The starting design is an antibody Fv set against glutaredoxin from Sedimenticola. All structures and outcomes here are predictions, with no measured affinity behind them. Numbering runs sequentially along each chain rather than following an antibody scheme.

Target sequence: MQIELFSSPGCGRCGETAALLEELVLDLDRADIHWRLVDVIEELDYAVALGVLATPAIAIGGRLVHTGAPGRRRLRELIEEAGDG

Starting design: VH: EVQLLESGGGLVQPGGSLRLSCAASGFTFSNYQMNWVRQAPGKGLEWVSSISGYRGTTYYADSLKGRFTISRDNSKNTLYLQMNSLRAEDTAVYYCARQILLSLYIWGQGTLVTVSS VL: QSVLTQPPSASGTPGQRVTISCTGTSSDIGRYGAVSWYQQLPGTAPKLLIYGNSRRPSGVPNRFSGSKSGTSASLAISGLRSEDFADYYCGTLDIYTQRWVFGGGTRLEIK

In silico complex, binder last:
């Protein structure tokens, strides 16, 4: 499972969302979870291809699953739903 | 389990070059952003450079002034730091570290670089 | 530029509580900061002690705790032990530039 957090210079809540994702990934401690930060400026074509229109945004398995800063429960649900997938 | 092992340090004259290596094991190397952090004798930690796992995007501390190049070979699970035009102030223990989002979770034991005439 | 300020030293006696500060600015800890803390025992590599401001990785005792408020972060160590003699560093990542900043380090002495 690949989790990608999209960030940009104008993002007021990207730091908060990254910290939450770090907490969840470390708590889950699953060998099948792989994740990265995506700088929208560095990877603009990829962000556009996924339909990223605002940051933060979250993609799982190469598909955009959330725009905006999710709460902890919502982010955990998104990860768990993708694992069922 | 997860291990990082640096090598390639040694004594070099000012203006010389060295290439550091960091051998990684126990994880999917290509998925992780990797970092070099150095520590001069008796001093604190100074971030040097990082390279992303996805596109191999590189980032450098301004203090390097273009003298160092970070790279990785994902087929060999190895991180590199090419250091050119070495100066006395580059004398330090160089650590590689695996980044997990906002933290440097796993560190190697370091390799010493000494720049002295 | 490095902008995180730590006291250069701290001390305590066994069993006591000590707090180490890490002061930044509105452009680092105050905006994008999830602060992490690193313990460096004498002659060893740094080890992650606290991540995400206040979370402990597996194997770190609960007597180590972290917090963040505004532009500052704090590491607290309760029930001090002789093996806590080490240098302690705070660090934060600027998520936009992917540049790390560390504090200058705090040497904790156990008397």
């Amino acid at each position: 499972m690949q989790i990608e957090l999209f960030s940009s210079p104008g993002c007021g809540r990207c730091g908060e969302t990254a910290a939450l994702l770090e907490e969840l990934v470390l708590d889950l401690d699953r060998a099948d979870i792989h994740w990265r930060l995506v700088d929208v400026i560095e990877e603009l074509d990829y962000a556009v291809a996924l339909g990223v229109l605002a940051t933060p945004a979250i993609a799982i398995g190469g598909r955009l699953v959330h725009t905006g800063a999710p709460g902890r429960r919502r982010l955990r649900e998104l990860i768990e739903e993708a694992g069922d997938g | 389990e997860v291990q990082l092992l640096e090598s390639g340090g040694g004594l070099v004259q000012p203006g010389g070059s060295l290439r550091l290596s960091c051998a990684a094991s126990g994880f999917t190397f290509s998925n992780y952003q990797m970092n070099w952090v150095r520590q001069a004798p008796g001093k604190g930690l100074e971030w040097v450079s990082s390279i992303s796992g996805y596109r191999g995007t590189t980032y450098y501390a301004d203090s390097l002034k273009g003298r160092f190049t970070i790279s990785r070979d994902n087929s060999k699970n190895t991180l590199y730091l090419q250091m050119n035009s070495l100066r006395a102030e580059d004398t330090a223990v160089y650590y590689c570290a695996r980044q997990i989002l906002l933290s440097l979770y796993i560190w190697g034991q370091g390799t010493l670089v000494t720049v002295s005439s | 530029q490095s902008v995180l300020t730590q006291p250069p030293s701290a001390s305590g006696t066994p069993g006591q509580r000590v707090t180490i500060s890490c002061t930044g600015t509105s452009s680092d800890i105050g905006r994008y900061g999830a602060v992490s803390w690193y313990q460096q025992l004498p002659g060893t590599a740094p080890k992650l002690l606290i991540y995400g401001n206040s979370r402990r990785p597996s194997g770190v005792p609960n007597r180590f705790s972290g917090s963040k408020s505004g532009t500052s972060a704090s590491l607290a160590i309760s029930g001090l032990r002789s093996e806590d003699f080490a240098d302690y560093y705070c660090g934060t990542l600027d998520i936009y530039t992917q540049r790390w900043v560390f504090g200058g380090g705090t040497r904790l002495e156990i008397k």

The heavy chain's CDR-H3 lies against the target's helix at Glu22 and strand at Trp35, while CDR-H2 reaches Arg36, Glu42 and Glu43. The light chain meets the target's Ser8–Cys11 loop, Leu37 and the helical face around Leu26.

## Round 1: heavy-chain 59 and 99

The first substitutions are heavy-chain Tyr59→Arg and Gln99→Leu. The tyrosine only grazes the target's Glu42, and the glutamine has no lasting contact. Predicted binding is weaker, so the starting design remains the reference, the best design so far. The variant cannot be placed with confidence, leaving no contacts to explain the loss.

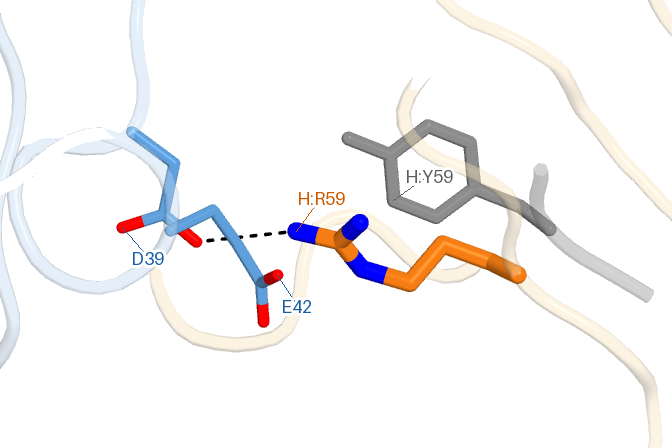
Heavy-chain Tyr59→Arg near target Asp39 and Glu42, with the old side chain gray, the new one orange and target residues blue. Dashes in these pictures mark polar contacts in a single prediction; some don't hold up in repeat predictions, and the text doesn't count them.

## Round 2: heavy-chain 52 and 101

Heavy-chain Ser52→Asp replaces a residue with no steady contact, and Leu101→Gly removes a side chain lying against the target's Leu21, Glu22, Trp35 and Leu37. Predicted affinity rises sharply, and the pair enters the reference. Asp52 forms a salt bridge with target Arg36, despite the like charge of Glu43 nearby, while Gly101 only brushes the surface. The charge pair may drive the gain, or losing the leucine may let the loops settle better.

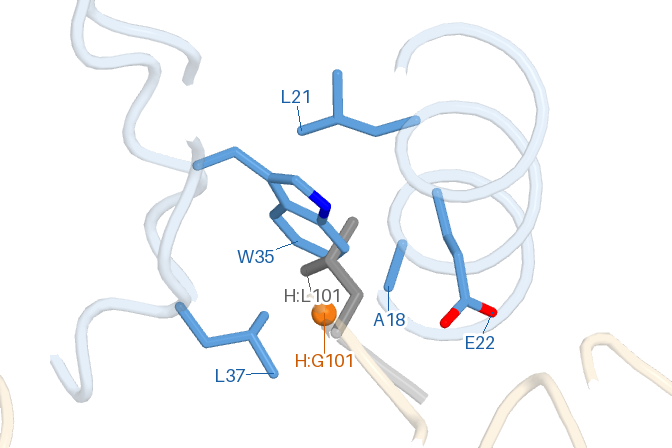
Heavy-chain Leu101→Gly beside target Leu21, Glu22, Trp35 and Leu37.

## Round 3: light-chain 95

Light-chain Ile95→Asn alters a residue that rests on the target's Cys14, Gly15 and Leu37 and hydrogen-bonds through its backbone to Ser7. Predicted binding is much weaker, and isoleucine stays. The binder shifts, with Asn95 moving to target Arg36 and Leu37 and heavy-chain Asp52 losing its packing on Arg36. A polar amide probably suits the original, largely nonpolar patch poorly.

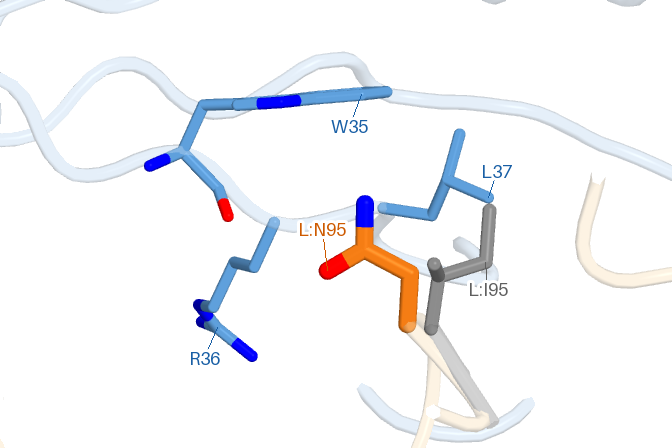
Light-chain Ile95→Asn near target Trp35, Arg36 and Leu37, with the old binder laid onto the new pose.

## Round 4: heavy-chain 54 and 100

Heavy-chain Tyr54→Phe comes with Ile100→Gly. The tyrosine lies on the target's Gln2, Glu4 and Arg36, and the isoleucine now just skims Glu22. Predicted affinity rises, and both are carried forward. Contacts are essentially unchanged and do not explain the gain. Shedding a partly buried hydroxyl could help, as could a more flexible CDR-H3.

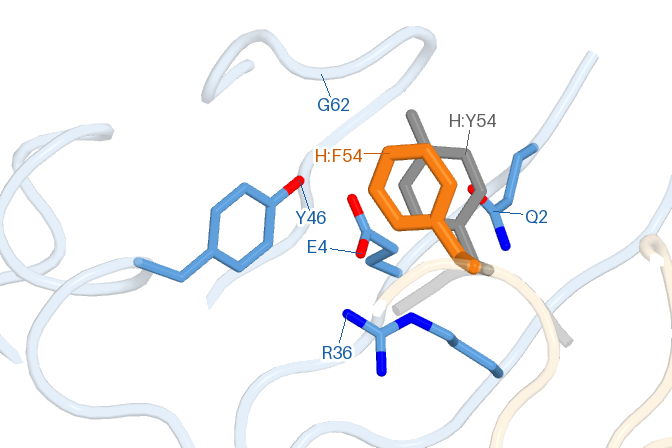
Heavy-chain Tyr54→Phe among target Gln2, Glu4, Arg36, Tyr46 and Gly62.

## Round 5: light-chain 95

Light-chain Ile95→Val shortens the side chain that covers the target's Cys14, Gly15 and Leu37. Predicted binding is about the same, and the reference stands. Valine keeps only the Leu37 contact, which suggests that nonpolar character matters more here than full reach.

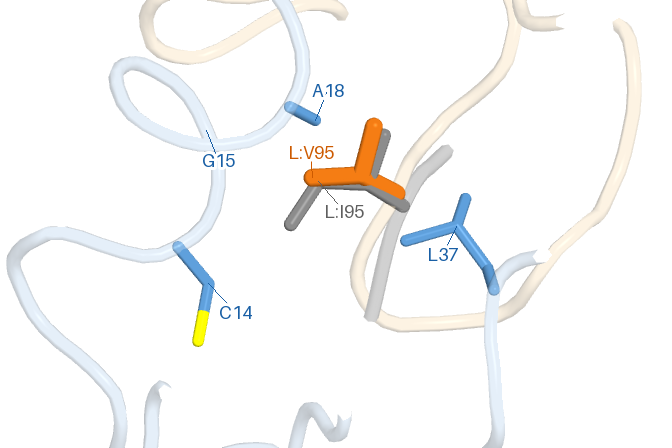
Light-chain Ile95→Val beside target Cys14, Gly15, Ala18 and Leu37.

## Round 6: heavy-chain 52 and 54

Heavy-chain Asp52→Tyr and Phe54→Tyr alter the salt-bridge partner of target Arg36 and the ring on Gln2, Glu4 and Arg36. Predicted affinity falls steeply, and neither is kept. Tyr52 hydrogen-bonds to target Gln2 and Arg36 but offers no charge, while Tyr54 has no steady contact. Tyrosine at 54 did reach the target alongside Asp52, so the bulky new neighbor may be displacing it.

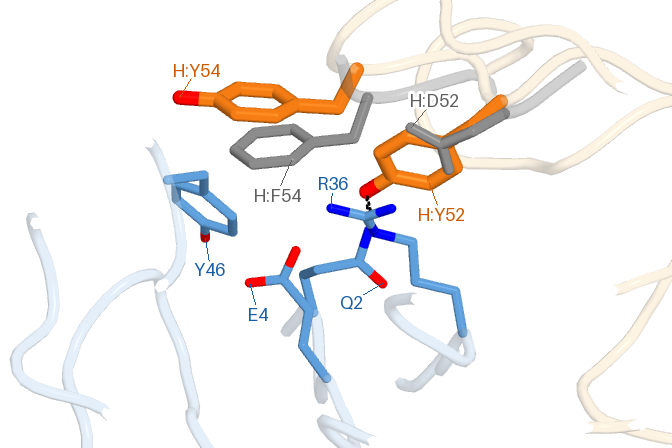
Heavy-chain Asp52→Tyr and Phe54→Tyr near target Gln2, Glu4, Arg36 and Tyr46.

## Round 7: heavy-chain 105

Heavy-chain Tyr105→Met replaces a ring in glancing contact with the target's Glu22 and Leu26. Predicted affinity holds level, leaving the reference as it is. Methionine makes no lasting contact, so the ring apparently contributes little.

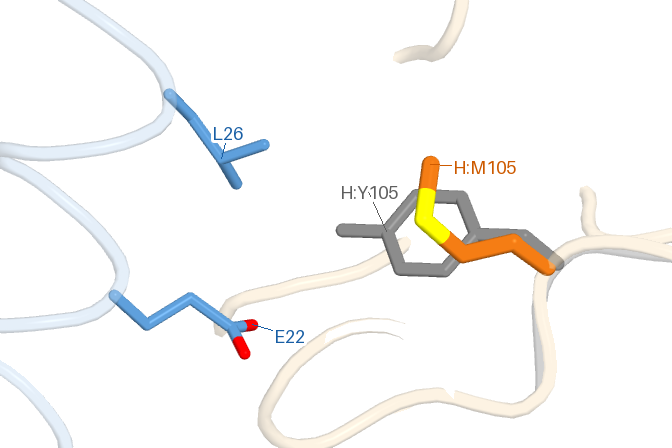
Heavy-chain Tyr105→Met near target Glu22 and Leu26.

## Round 8: light-chain 33 and 98

Light-chain Gly33→Tyr is paired with Gln98→Asn. The glycine grazes the target's Gly15 and Ala19, while the glutamine lies against Leu37 and hydrogen-bonds to its backbone. Predicted binding is stronger, and this becomes the reference.

Asn98 keeps both interactions, and Tyr33 makes no steady contact. The gains appear in the heavy chain, where Asn31 bonds to target Gln2, Phe54 reaches Gly62 while leaving Arg36, and Tyr59 bonds to the Asp39 backbone. Either substitution might be subtly reseating the Fv.

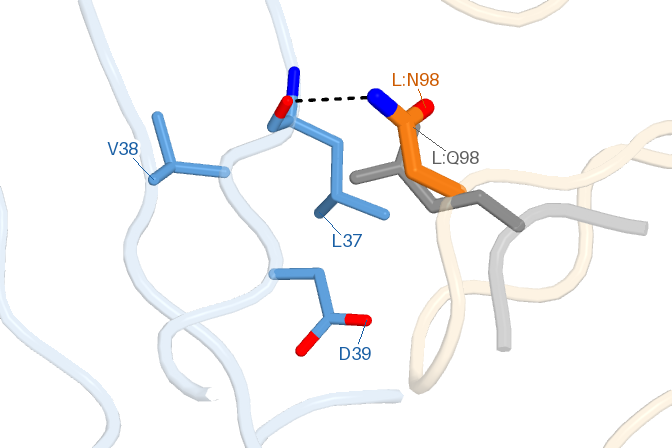
Light-chain Gln98→Asn beside target Leu37, Val38 and Asp39.

## Round 9: heavy-chain 52 and 54

Heavy-chain Asp52→Ser and Phe54→Tyr restore two starting residues. The aspartate pairs with target Arg36, and the phenylalanine covers Gln2, Glu4, Gly61 and Gly62. Predicted binding is far weaker, so both reversions are dropped. Serine still touches Arg36 but cannot form a salt bridge, and Tyr54 loses its hold. Since this happens even beside a small serine, the aspartate may help position the ring, though the two effects are not separated.

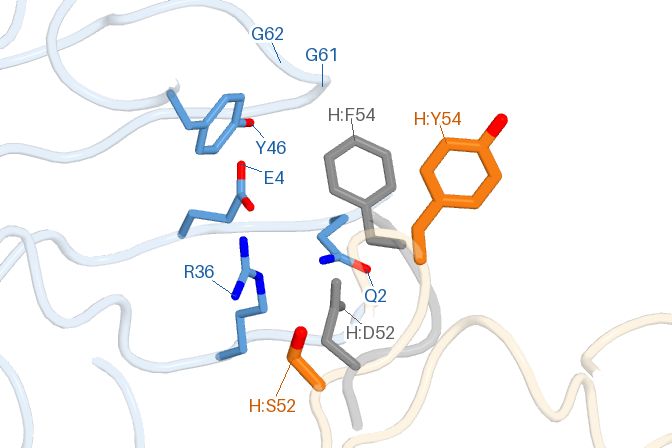
Heavy-chain Asp52→Ser and Phe54→Tyr near target Gln2, Glu4, Arg36, Gly61 and Gly62.

## Round 10: heavy-chain 59 and 102

Next come heavy-chain Tyr59→Lys and Leu102→Tyr. The tyrosine spans the target's Asp39, Glu42 and Glu43, hydrogen-bonding to the Asp39 backbone and to Glu43. The leucine rests on Glu22 and Trp35, with a backbone hydrogen bond to Glu22. Predicted affinity falls a long way, and the reference is retained. Lys59 forms a salt bridge with target Glu42, and Tyr102 touches only Ala18. One exposed charge pair seems poor compensation for two sets of fitted contacts.

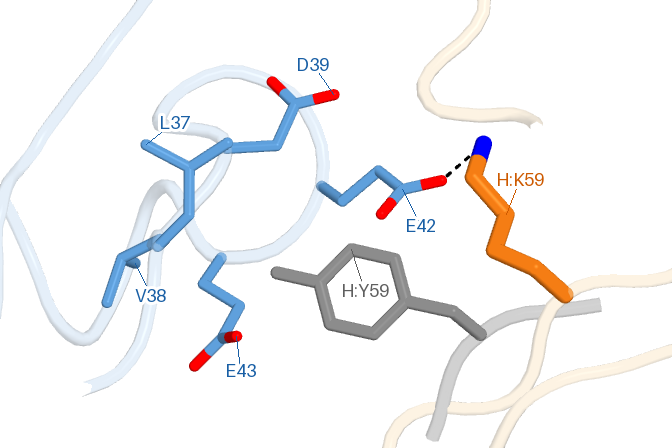
Heavy-chain Tyr59→Lys near target Asp39, Glu42 and Glu43.

## Round 11: heavy-chain 57

Heavy-chain Thr57→Ala trims a residue that touches and hydrogen-bonds to the target's Glu43. Predicted affinity rises, and alanine joins the reference. It keeps the packing without the hydrogen bond. That bond may not have repaid the cost of displacing water, particularly with heavy-chain Tyr59 already bonding to the same glutamate.

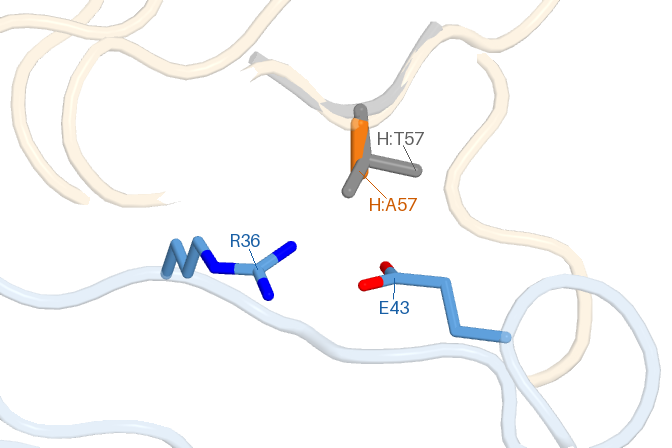
Heavy-chain Thr57→Ala beside target Arg36 and Glu43.

## Round 12: light-chain 32

Light-chain Tyr32→Phe takes the hydroxyl from a ring resting on the target's Gly15 and Glu16. With predicted binding essentially unchanged, tyrosine stays. Phenylalanine makes no steady contact, implying that this contact is dispensable.

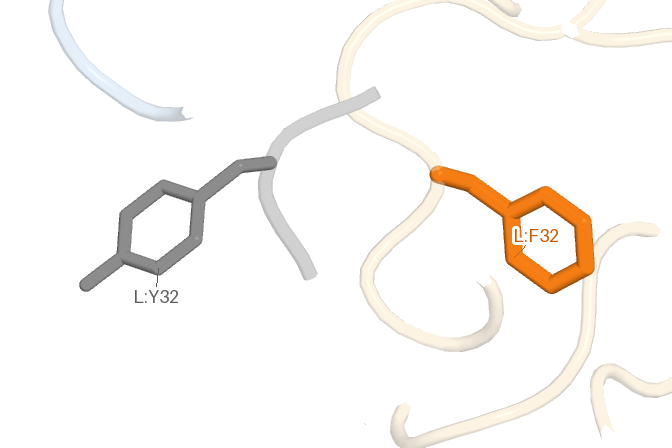
Light-chain Tyr32→Phe, with the old binder laid onto the new pose and no target residue close enough to draw.

## Round 13: heavy-chain 59 and light-chain 32

Heavy-chain Tyr59→Leu alters the ring across the target's Asp39, Glu42 and Glu43, and light-chain Tyr32→Gln the one on Gly15 and Glu16. Predicted binding is weaker, and the pair is set aside. Leu59 reaches only Glu42 and Gln32 only Glu16, while heavy-chain Phe54 leaves target Gly61 and Gly62. Given round 12, the lost hydrogen bonds at 59 are the likelier cause, although glutamine at 32 is not tested alone.

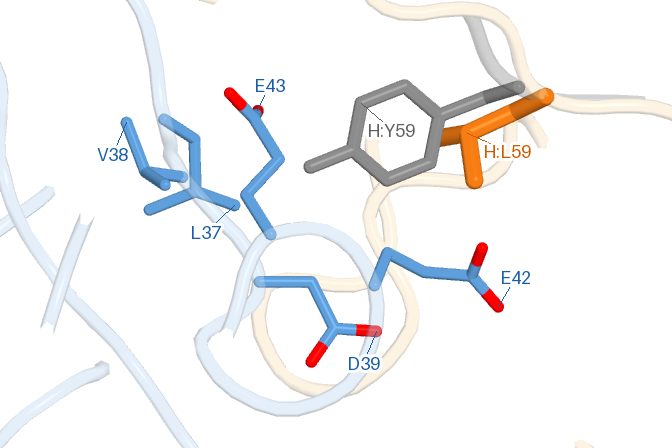
Heavy-chain Tyr59→Leu near target Asp39, Glu42 and Glu43.

## Round 14: light-chain 95

Light-chain Ile95→Val returns on the newer reference, where isoleucine touches the target's Cys14, Gly15, Ala18 and Leu37. Predicted affinity again shows no clear change, and isoleucine remains. Valine holds Gly15, Ala18 and the backbone bond to Ser7. Either branched nonpolar side chain appears to serve.

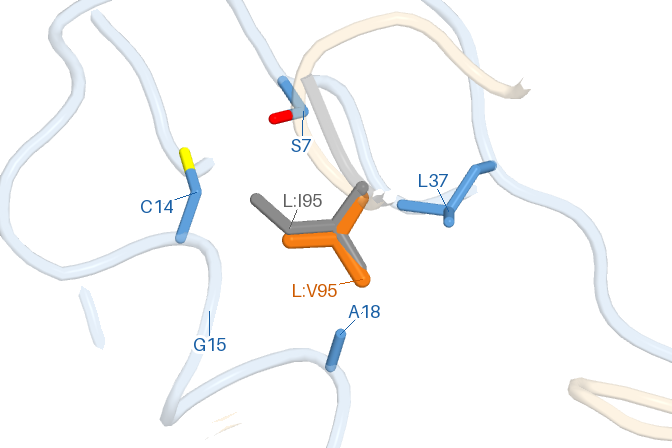
Light-chain Ile95→Val among target Ser7, Cys14, Gly15, Ala18 and Leu37.

## Round 15: light-chain 94 and 96

Light-chain Asp94→Asn accompanies Tyr96→Arg. The aspartate skims target Leu37, and the tyrosine lies on Cys11 and hydrogen-bonds to its backbone. Predicted binding is comparable, and neither is adopted. Asn94 remains marginal, while Arg96 keeps the bond and leans on target Ser8 and Pro9. A long hydrogen-bonding side chain may be all this loop requires.

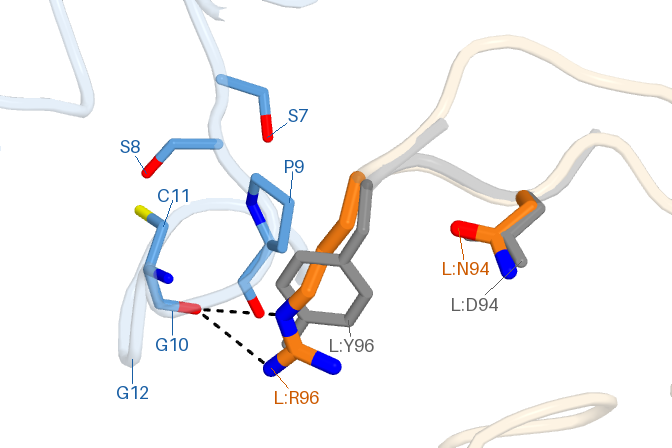
Light-chain Tyr96→Arg and Asp94→Asn beside the target segment from Ser7 to Gly12.

## Round 16: heavy-chain 31 and 101

Heavy-chain Asn31→Ser is combined with Gly101→Leu. The asparagine touches target His34 and bonds through its backbone to Gln2, while the glycine brushes Glu22 and Trp35. Predicted affinity falls heavily, so the reference is unchanged.

Ser31 hydrogen-bonds to His34, and Leu101 regains target Leu21, Glu22 and Trp35. The binder shifts, however, and heavy-chain Asp52, Phe54 and Ala57 lose packing on target Arg36, Glu4 and Glu43 respectively. The leucine may act as a wedge, gaining local contact at the expense of CDR-H2.

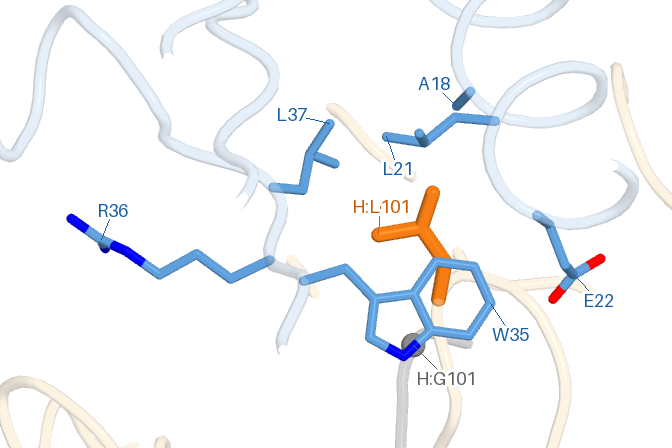
Heavy-chain Gly101→Leu among target Leu21, Glu22, Trp35 and Leu37.

## Round 17: heavy-chain 31

Heavy-chain Asn31→Thr changes only the residue that meets the target's Gln2 and His34. Predicted binding is much as before, and asparagine is kept. Threonine trades the Gln2 bond for one to His34, just as serine did. That tolerance points toward Leu101 as the source of the previous round's loss, without proving it.

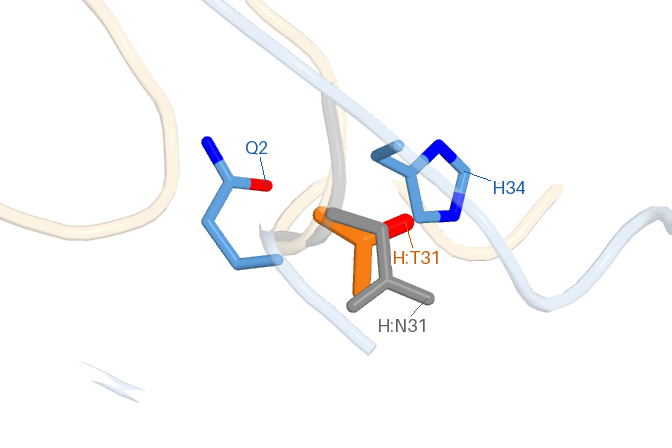
Heavy-chain Asn31→Thr beside target Gln2 and His34.

## What the target favors

The best design is the reference from round 11, confidently placed and with far stronger predicted binding than the start. It carries heavy-chain Ser52→Asp, Tyr54→Phe, Thr57→Ala, Ile100→Gly and Leu101→Gly, plus light-chain Gly33→Tyr and Gln98→Asn.

Final design: VH: EVQLLESGGGLVQPGGSLRLSCAASGFTFSNYQMNWVRQAPGKGLEWVSSIDGFRGATYYADSLKGRFTISRDNSKNTLYLQMNSLRAEDTAVYYCARQGGLSLYIWGQGTLVTVSS VL: QSVLTQPPSASGTPGQRVTISCTGTSSDIGRYYAVSWYQQLPGTAPKLLIYGNSRRPSGVPNRFSGSKSGTSASLAISGLRSEDFADYYCGTLDIYTNRWVFGGGTRLEIK

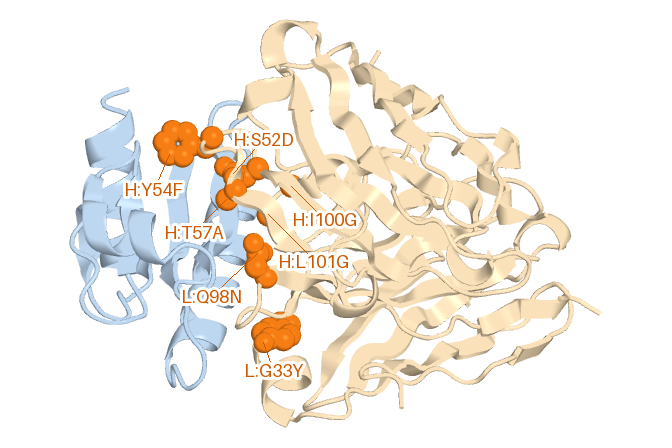
The final complex, with the target pale blue, the binder pale orange and side chains that differ from the start as orange spheres.

The predictions favor an interface anchored by heavy-chain CDR-H2: aspartate at 52 against target Arg36, phenylalanine at 54 over Gln2, Glu4, Gly61 and Gly62, a small alanine at 57 beside Glu43, and tyrosine at 59 across Asp39, Glu42 and Glu43. In CDR-H3, they favor glycines at 100 and 101, with Leu102 lying on target Glu22 and Trp35. Most of these preferences rest on paired substitutions.

In the light chain, they favor a branched nonpolar residue at 95 by target Gly15 and Leu37, with side chains at 96 and 98 that hydrogen-bond to the backbone of Cys11 and Leu37. Light-chain 32 and heavy-chain 31 and 105 allow some variation.

The changes to avoid, by these predictions, are a polar amide at light-chain 95, loss of the charge at heavy-chain 52 and a large side chain at heavy-chain 101. Both designs with a positive residue at heavy-chain 59 also fare worse, despite the acidic patch opposite. This target appears to reward contacts that fit together across the whole interface over any extra local bond.